A lysine on a loop, with a glycine on one side and a serine on the other, is the landmark of this site. The target is a pyridoxamine 5'-phosphate oxidase family protein from Bacillota, possibly a single domain of it, and the binder is a nanobody.

Target sequence: MNAEKCLQILREIKDVAFATVDESGKPQIRIIDIMLVDSEKLYFCTARGKSFYHQLMKGSNVAITGMNKDYQMIRLNGKAHKLDEQKVWIDRIFKENPSMNNVYPNDSRYVLEAFCIDNGEVEFF

Starting nanobody: QVQLVESGGALVQPGGSLRLSCAASGFTVSNLDARWYRQAPGKEREWVAGMDGEDGETSYEDSVKGRFTISRDDARNTVYLQMNSLKPEDTAVYYCNVDYGRVYWGQGTQVTVSS

Here is the predicted structure of the unmutated complex.
Amino acid sequence: MNAEKCLQILREIKDVAFATVDESGKPQIRIIDIMLVDSEKLYFCTARGKSFYHQLMKGSNVAITGMNKDYQMIRLNGKAHKLDEQKVWIDRIFKENPSMNNVYPNDSRYVLEAFCIDNGEVEFF
Amino acid sequence: QVQLVESGGALVQPGGSLRLSCAASGFTVSNLDARWYRQAPGKEREWVAGMDGEDGETSYEDSVKGRFTISRDDARNTVYLQMNSLKPEDTAVYYCNVDYGRVYWGQGTQVTVSS
Repeated sequence: MNAEKCLQILREIKDVAFATVDESGKPQIRIIDIMLVDSEKLYFCTARGKSFYHQLMKGSNVAITGMNKDYQMIRLNGKAHKLDEQKVWIDRIFKENPSMNNVYPNDSRYVLEAFCIDNGEVEFF
Repeated sequence: QVQLVESGGALVQPGGSLRLSCAASGFTVSNLDARWYRQAPGKEREWVAGMDGEDGETSYEDSVKGRFTISRDDARNTVYLQMNSLKPEDTAVYYCNVDYGRVYWGQGTQVTVSS
């Protein structure tokens, strides 16, 4: 199974376990929604002031896992980084995920900042 | 009805201190993400400080680190921004926001730092 297909499975699962490493080297984990997948890159967002945001900005190494309804599992290890052109990417994410307008109406969407994962290894189980 | 009201903005001399309040009604701020933003004239709104609702950890824009402190008083249902060692470049309208099913903003409070 190629990388794009594995990332699309993660997008279909949507709410995935997303691990980061904090400043002391301890693993941290939470559920994060995958916002879109394009060109073998996985996109998501978070806000300034969240511990998750600051862990991403401190170090780029991340891991993701998710399981679909058929008990197929994807494991991703990679590097995340904040995107340039933030307004462009946030607007695209909201276009692809219109329900977010209920939570972040109008200009409130720009409290979120967009990140992507590239340069990683993906495994299908 | 859900509402956030900022207060505490004032004219203050350089080196002075202010405490901004963001009082919530219609919901409880405990365990919610809270953030302070500011907007100077002719500039885009910028993030100043935040508190993660899940773990209570705080974070700050580099230019305010060590001078500003975000806090929350659950009994008063209020988020605060303590601002010390104020500088003219801190002059702005300050806004709080809180996530509760959606993002709510206050109307802002003016802080002016001038001789």

Numbering runs sequentially along each chain and follows no antibody scheme. All structures and binding effects here are model predictions, and none is an experimental result.

The lysine is the target's K50. At the start, binder D33 in CDR1 and D52 in CDR2 form salt bridges with it, while binder W47 lies against the neighbouring R48 and G49. CDR3 and the framework meet a second patch, around target V103, Y104 and V111. Both chains start with a valine at 103, so keep the two apart. Each step edits the best design so far, called the reference, and is compared with it.

## Step 1: D52S

D52S, in CDR2, makes the modelled interaction much weaker. The aspartate pairs with target K50 and lies against it, hydrogen bonds to the backbone of S51, and shares a backbone hydrogen bond with G49. The serine variant cannot be placed reliably on the target. Serine is shorter and neutral, and probably cannot replace the carboxylate in this network.

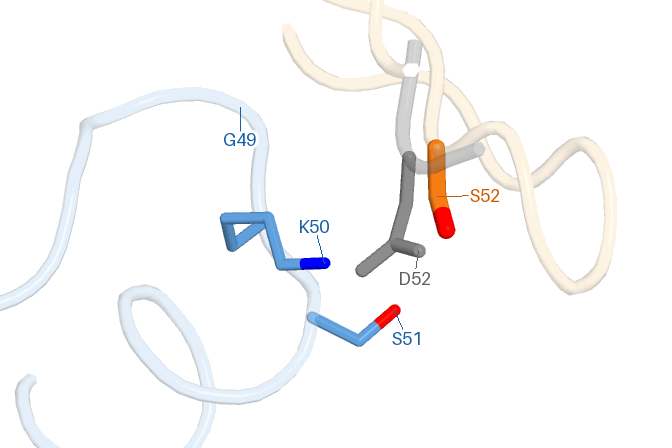
D52S beside target G49, K50 and S51, with the variant laid onto the earlier pose; the old side chain is gray, the new one orange and the target blue. Each close-up shows one of several predicted models, with close polar atoms joined by dashes; the text follows the consensus of the predictions, so the two can differ.

## Step 2: D55R and R102S

With D55R in CDR2 and R102S in CDR3, the modelled interaction weakens sharply. In the reference, D55 hydrogen bonds to target S51, and R102 rests against target V103 and P105. The variant has no dependable pose. One edit reverses a charge near K50 and the other removes a long contact surface, so either could be responsible.

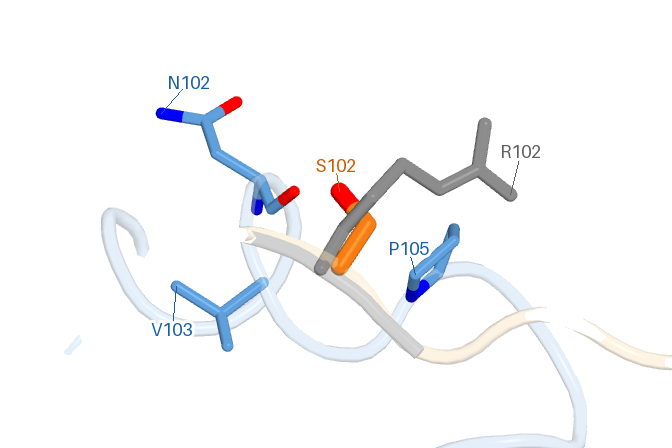
R102S with target N102, V103 and P105, the variant overlaid on the earlier pose.

## Step 3: V103Y

V103Y, in CDR3, gives a weaker modelled interaction. The binder's valine shares a backbone hydrogen bond with target V103 and touches Y104 and S108. Tyrosine keeps Y104 and reaches V111, but loses S108 and the backbone bond. Elsewhere, binder D52 gains a hydrogen bond to S51, while the salt bridges from D52 to target K50 and from E61 to target R48 disappear. The ring may be too bulky to fit without shifting the binder.

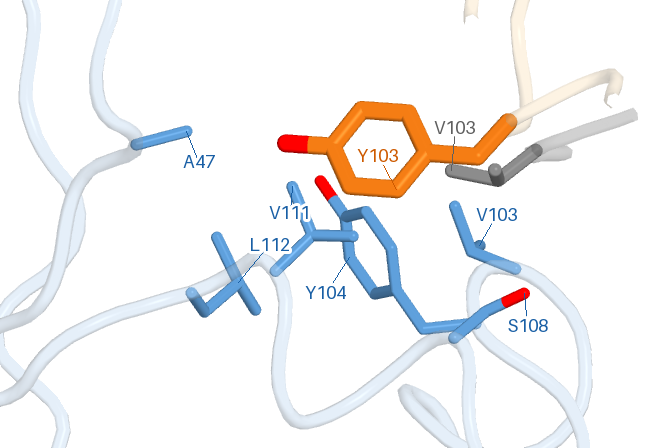
V103Y among target A47, V103, Y104, S108, V111 and L112.

## Step 4: E57K

The CDR2 edit E57K strengthens the modelled interaction, and the variant becomes the reference. Glutamate and lysine alike only graze target G49 and S51, so direct contacts do not explain the gain. One possibility is that lysine eases repulsion within an acidic CDR2.

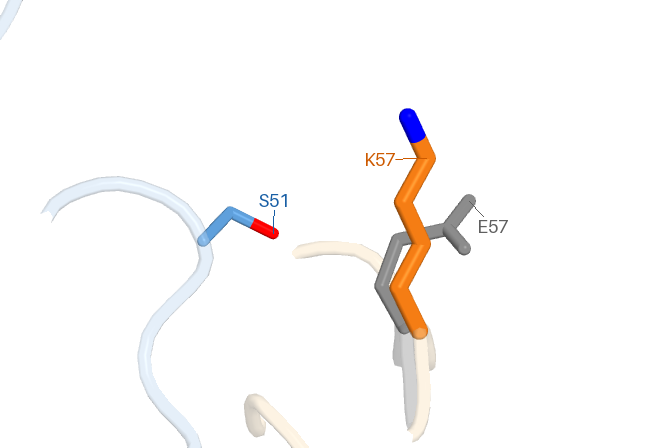
E57K near target S51.

## Step 5: D52Y

Under D52Y, the modelled interaction is far weaker. The aspartate's links to target G49, K50 and S51 give way to an uncertain placement of the whole binder. Tyrosine is large where serine is small, yet both lack the compact carboxylate that seems to suit this loop.

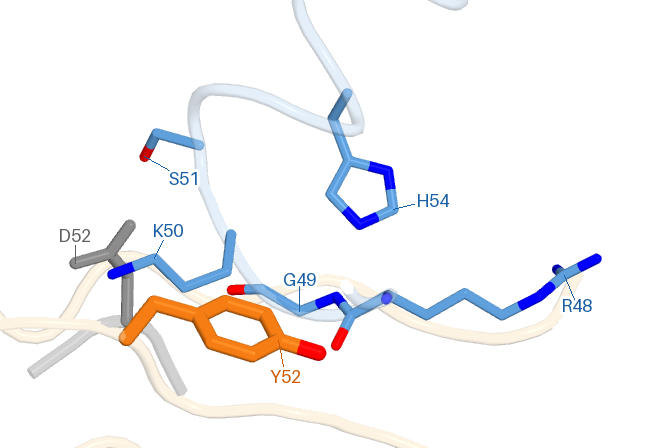
D52Y with target R48, G49, K50, S51 and H54, the variant overlaid on the earlier pose.

## Step 6: V103L

V103L makes the modelled interaction stronger and is carried forward with E57K. Leucine retains valine's backbone hydrogen bond to target V103 and its contact with Y104, and extends to V111. It appears to offer extra hydrophobic reach without the bulk of tyrosine. The gain comes even though binder D33 no longer lies against target K50 and D52 loses its salt bridge there.

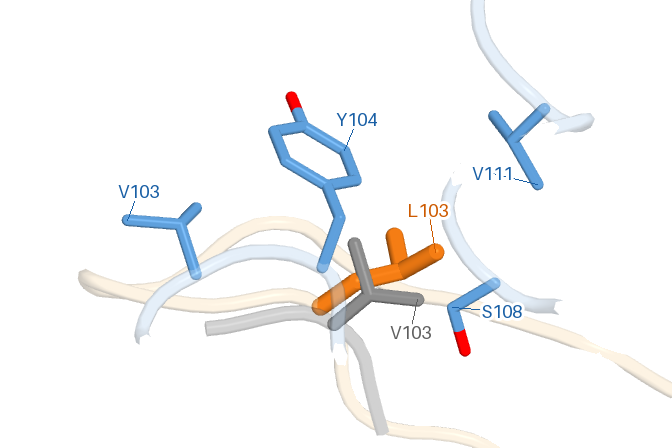
V103L with target V103, Y104, S108 and V111.

## Step 7: R35Y

R35Y, in CDR1, leaves the modelled interaction much weaker. The arginine hydrogen bonds to the backbone of target R48. Tyrosine instead meets G49 and K50 and bonds to the backbone of S51, with the binder in a different pose. New contacts need not mean a better interface, and the arginine probably helps set the original orientation.

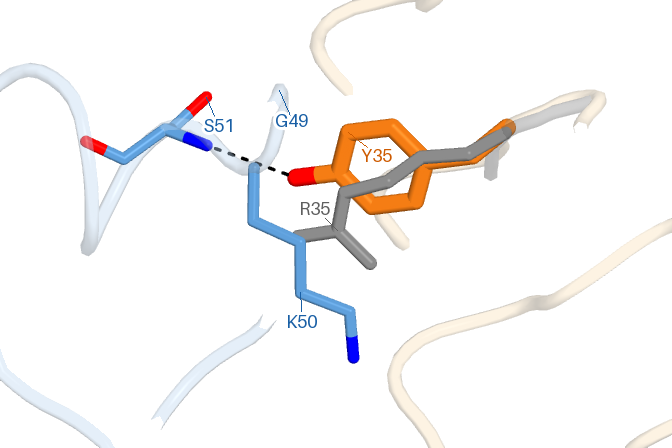
R35Y with target G49, K50 and S51, the old binder overlaid on the new pose.

## Step 8: D55E and L103V

Combining D55E with L103V greatly weakens the modelled interaction. In the reference, D55 bonds to target S51 and L103 lies against Y104 and V111, but the variant finds no reliable pose. L103V alone would simply restore the step 4 design, which does settle on the target. That points to D55E, whose longer side chain may misplace the carboxylate.

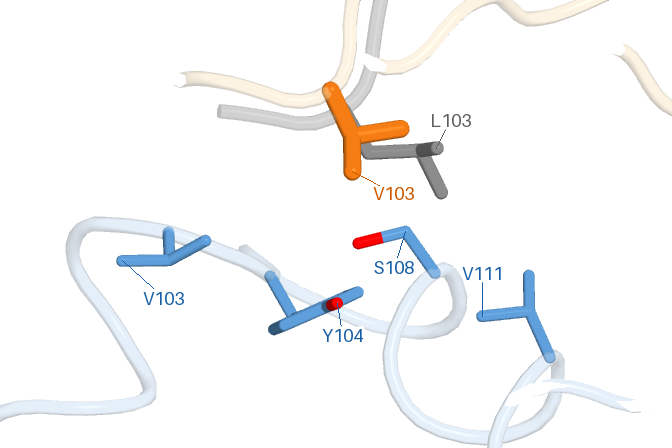
L103V with target V103, Y104, S108 and V111.

## Step 9: D52E

The modelled interaction becomes much weaker with D52E. In this reference the aspartate has no salt bridge, but still touches target K50 and bonds to the backbones of G49 and S51. With glutamate, the binder's position is unresolved. The charge is unchanged, so side-chain length and hydrogen-bond geometry are the likely issue.

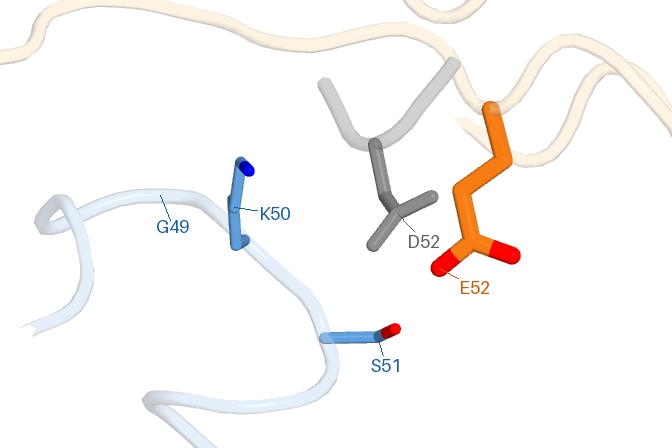
D52E beside target G49, K50 and S51.

## Step 10: G101R and L103V

G101R and L103V, both in CDR3, together produce a far weaker modelled interaction. Arginine, like the glycine before it, only brushes target V103. Valine keeps the backbone bond and the Y104 contact, but touches S108 in place of V111. Farther away, binder W47 and S59 lose their contacts with target H54. Giving up leucine presumably costs something, and replacing glycine may also constrain the loop.

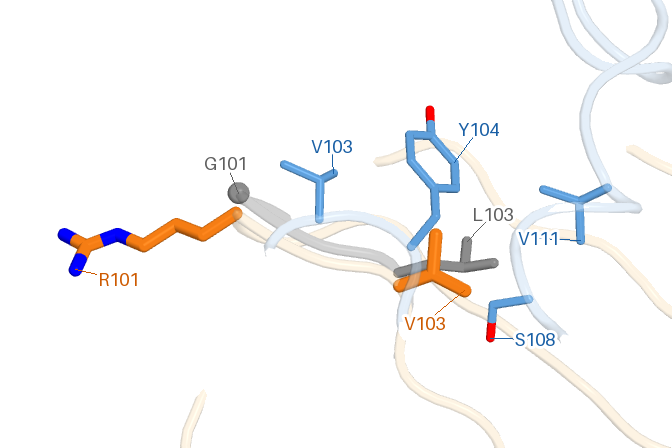
L103V and G101R with target V103, Y104, S108 and V111.

## Step 11: D55T and G101K

The pair D55T and G101K weakens the modelled interaction by a large margin. D55 bonds to target S51 in the reference, and G101 lies at the fringe of target V103. No trustworthy pose emerges for the variant. Losing the carboxylate and losing glycine's flexibility are both plausible causes, and this step cannot separate them.

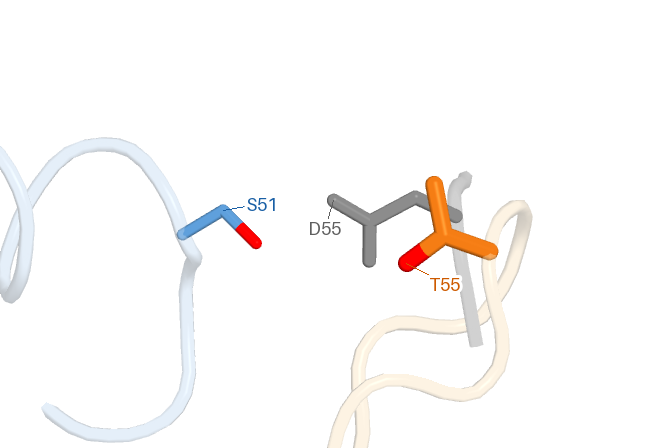
D55T near target S51, the variant overlaid on the earlier pose.

## Step 12: D52E and L103I

When D52E is joined by L103I, the modelled interaction is much weaker. The reference holds the target's K50 loop through D52, and Y104 and V111 through L103, whereas the variant has no settled placement. D52E has this effect by itself, so we learn only that isoleucine does not rescue it.

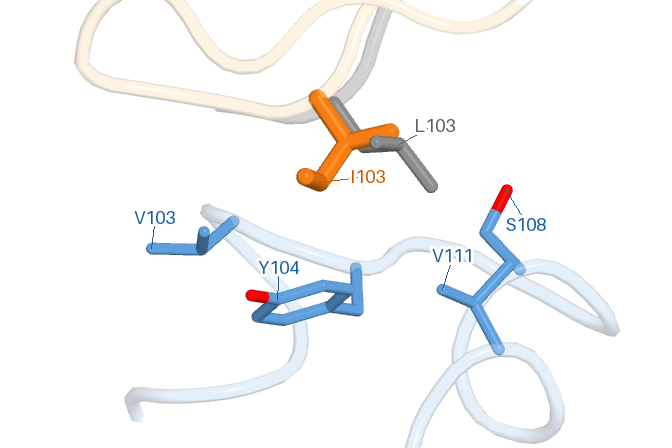
L103I with target V103, Y104, S108 and V111, the variant overlaid on the earlier pose.

## Step 13: N97R and G101S

A far weaker modelled interaction follows the CDR3 edits N97R and G101S. N97 only skims target V111, and G101 is equally marginal to target V103, yet the variant cannot be positioned with confidence. Such slight contacts do not account for the loss. Arginine may crowd the hydrophobic patch, or serine may alter the loop's shape.

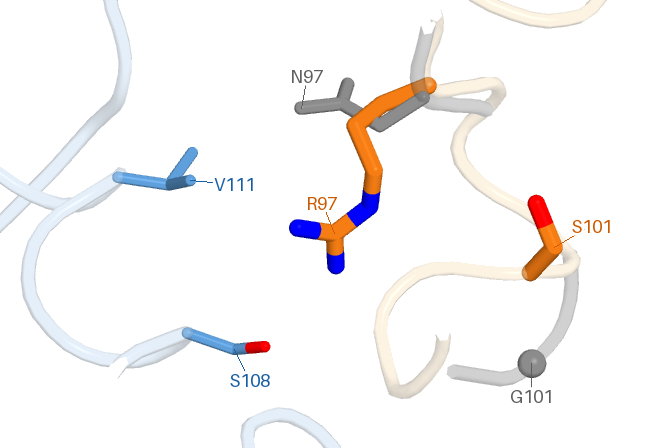
G101S and N97R with target S108 and V111, the variant overlaid on the earlier pose.

## Step 14: D52V

D52V sharply weakens the modelled interaction. Aspartate's contacts along target G49, K50 and S51 are replaced by no dependable arrangement. Valine is compact, but its side chain cannot hydrogen bond, which suggests that modest size alone is insufficient here.

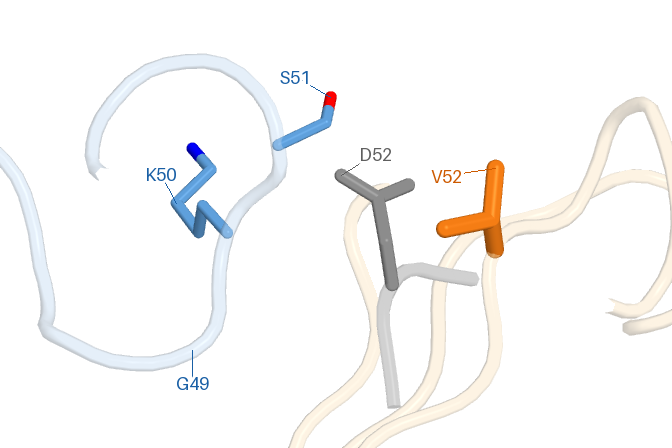
D52V beside target G49, K50 and S51.

## Step 15: L103W

With L103W, the modelled interaction gets much weaker. Tryptophan keeps leucine's backbone bond to target V103 and its contacts with Y104 and V111, and adds A47 and L112. However, binder W105 now only touches target S108, losing its hydrogen bond, and D52 loses its backbone bond to G49. As with tyrosine, a large ring seems to fit at the expense of hydrogen bonds.

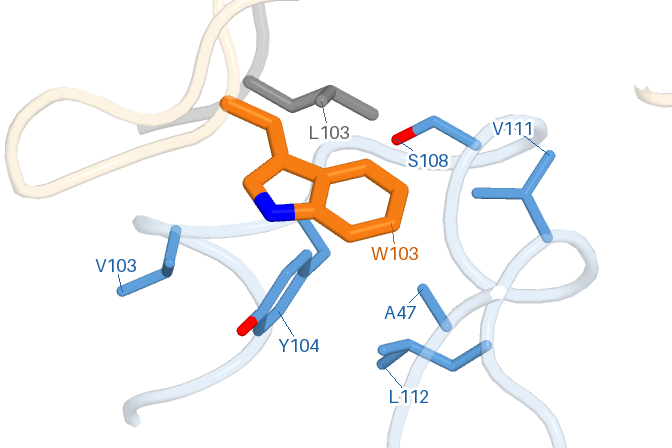
L103W among target A47, V103, Y104, S108, V111 and L112.

## Step 16: D33S

D33S, in CDR1, weakens the modelled interaction. The aspartate forms a salt bridge with target K50, which serine hardly reaches. Binder R35 also ends up close to K50, positive charge against positive charge. D33 thus probably both attracts the lysine and offsets the nearby arginine.

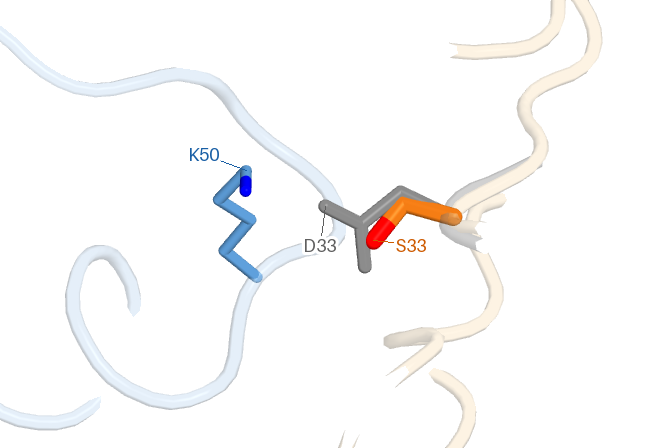
D33S near target K50.

## Step 17: E54D and D99L

E54D in CDR2 and D99L in CDR3 make the modelled interaction stronger, and both enter the reference. E54 has no steady target contact, whereas D54 forms a salt bridge with K50. D99 only grazes target Y104, while leucine lies against it, a natural partner for an aromatic ring. Binder D33 also regains its close fit against K50, and D52 its salt bridge. Both edits make chemical sense, but neither is tested alone.

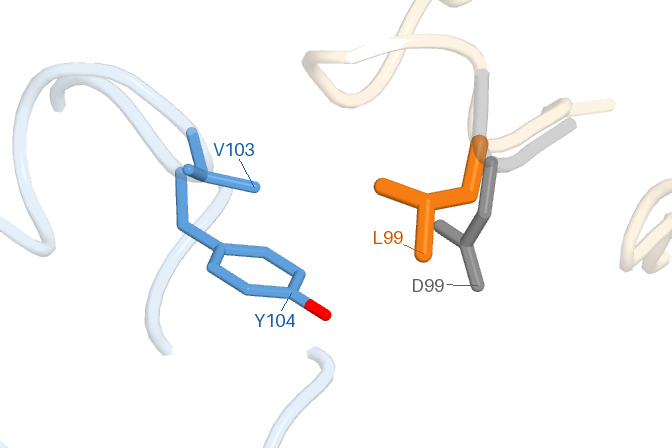
D99L with target V103 and Y104.

## Step 18: D52T

After D52T, the modelled interaction is far weaker. The aspartate bridges to target K50 and bonds to the backbones of G49 and S51, while the threonine variant lacks a reliable pose. Even with D33 and D54 available to pair with the lysine, a hydroxyl apparently cannot stand in for this carboxylate.

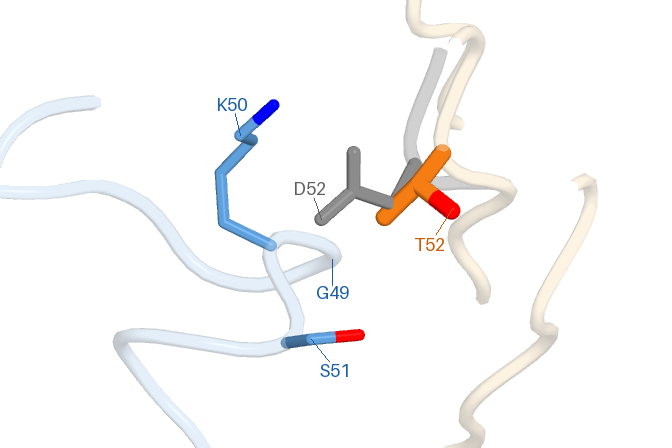
D52T beside target G49, K50 and S51, the variant overlaid on the earlier pose.

## The resulting design

The best design overall comes from step 17 and carries E54D, E57K, D99L and V103L. Its modelled interaction is much stronger than that of the start, and its interface is predicted with confidence.

Final nanobody: QVQLVESGGALVQPGGSLRLSCAASGFTVSNLDARWYRQAPGKEREWVAGMDGDDGKTSYEDSVKGRFTISRDDARNTVYLQMNSLKPEDTAVYYCNVLYGRLYWGQGTQVTVSS

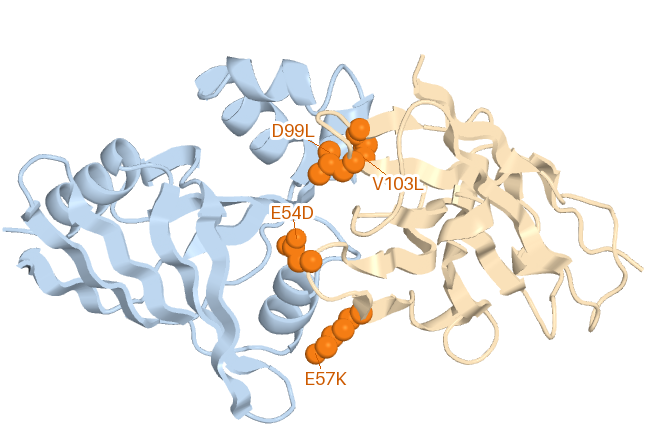
The final complex, with the target pale blue, the binder pale orange and the side chains that differ from the start as orange spheres.

## What this target wants

Around target K50, the predictions favor short acidic side chains at binder positions 33, 52 and 54, although D54 is only tested alongside L99. D52 has the clearest support: serine, threonine, valine, tyrosine and glutamate all lose the pose. Aspartate is also favored at 55, facing target S51, and arginine at 35, bonded to the backbone of R48. Lysine is preferred to glutamate at 57, for reasons the contacts leave open.

At target Y104 and V111, the predictions favor hydrophobic side chains of moderate size. Leucine at binder 103 touches both while preserving the backbone bond to target V103, and leucine at 99 adds contact with Y104. Every variant replacing binder G101 does much worse, but each carries a second edit, so keeping glycine is a precaution.

Unedited binder residues complete the modelled interface. Y37 and W105 cover target V111, W105 bonds to S108, and W47 and S59 meet H54. E44 pairs with target K87, and R45 bonds to the backbone of D107.

The predictions argue against lengthening D52 or D55, neutralizing D33 or D52, and placing tyrosine at 35 or a large aromatic ring at 103. They favor added contact that leaves the existing hydrogen bonds in place.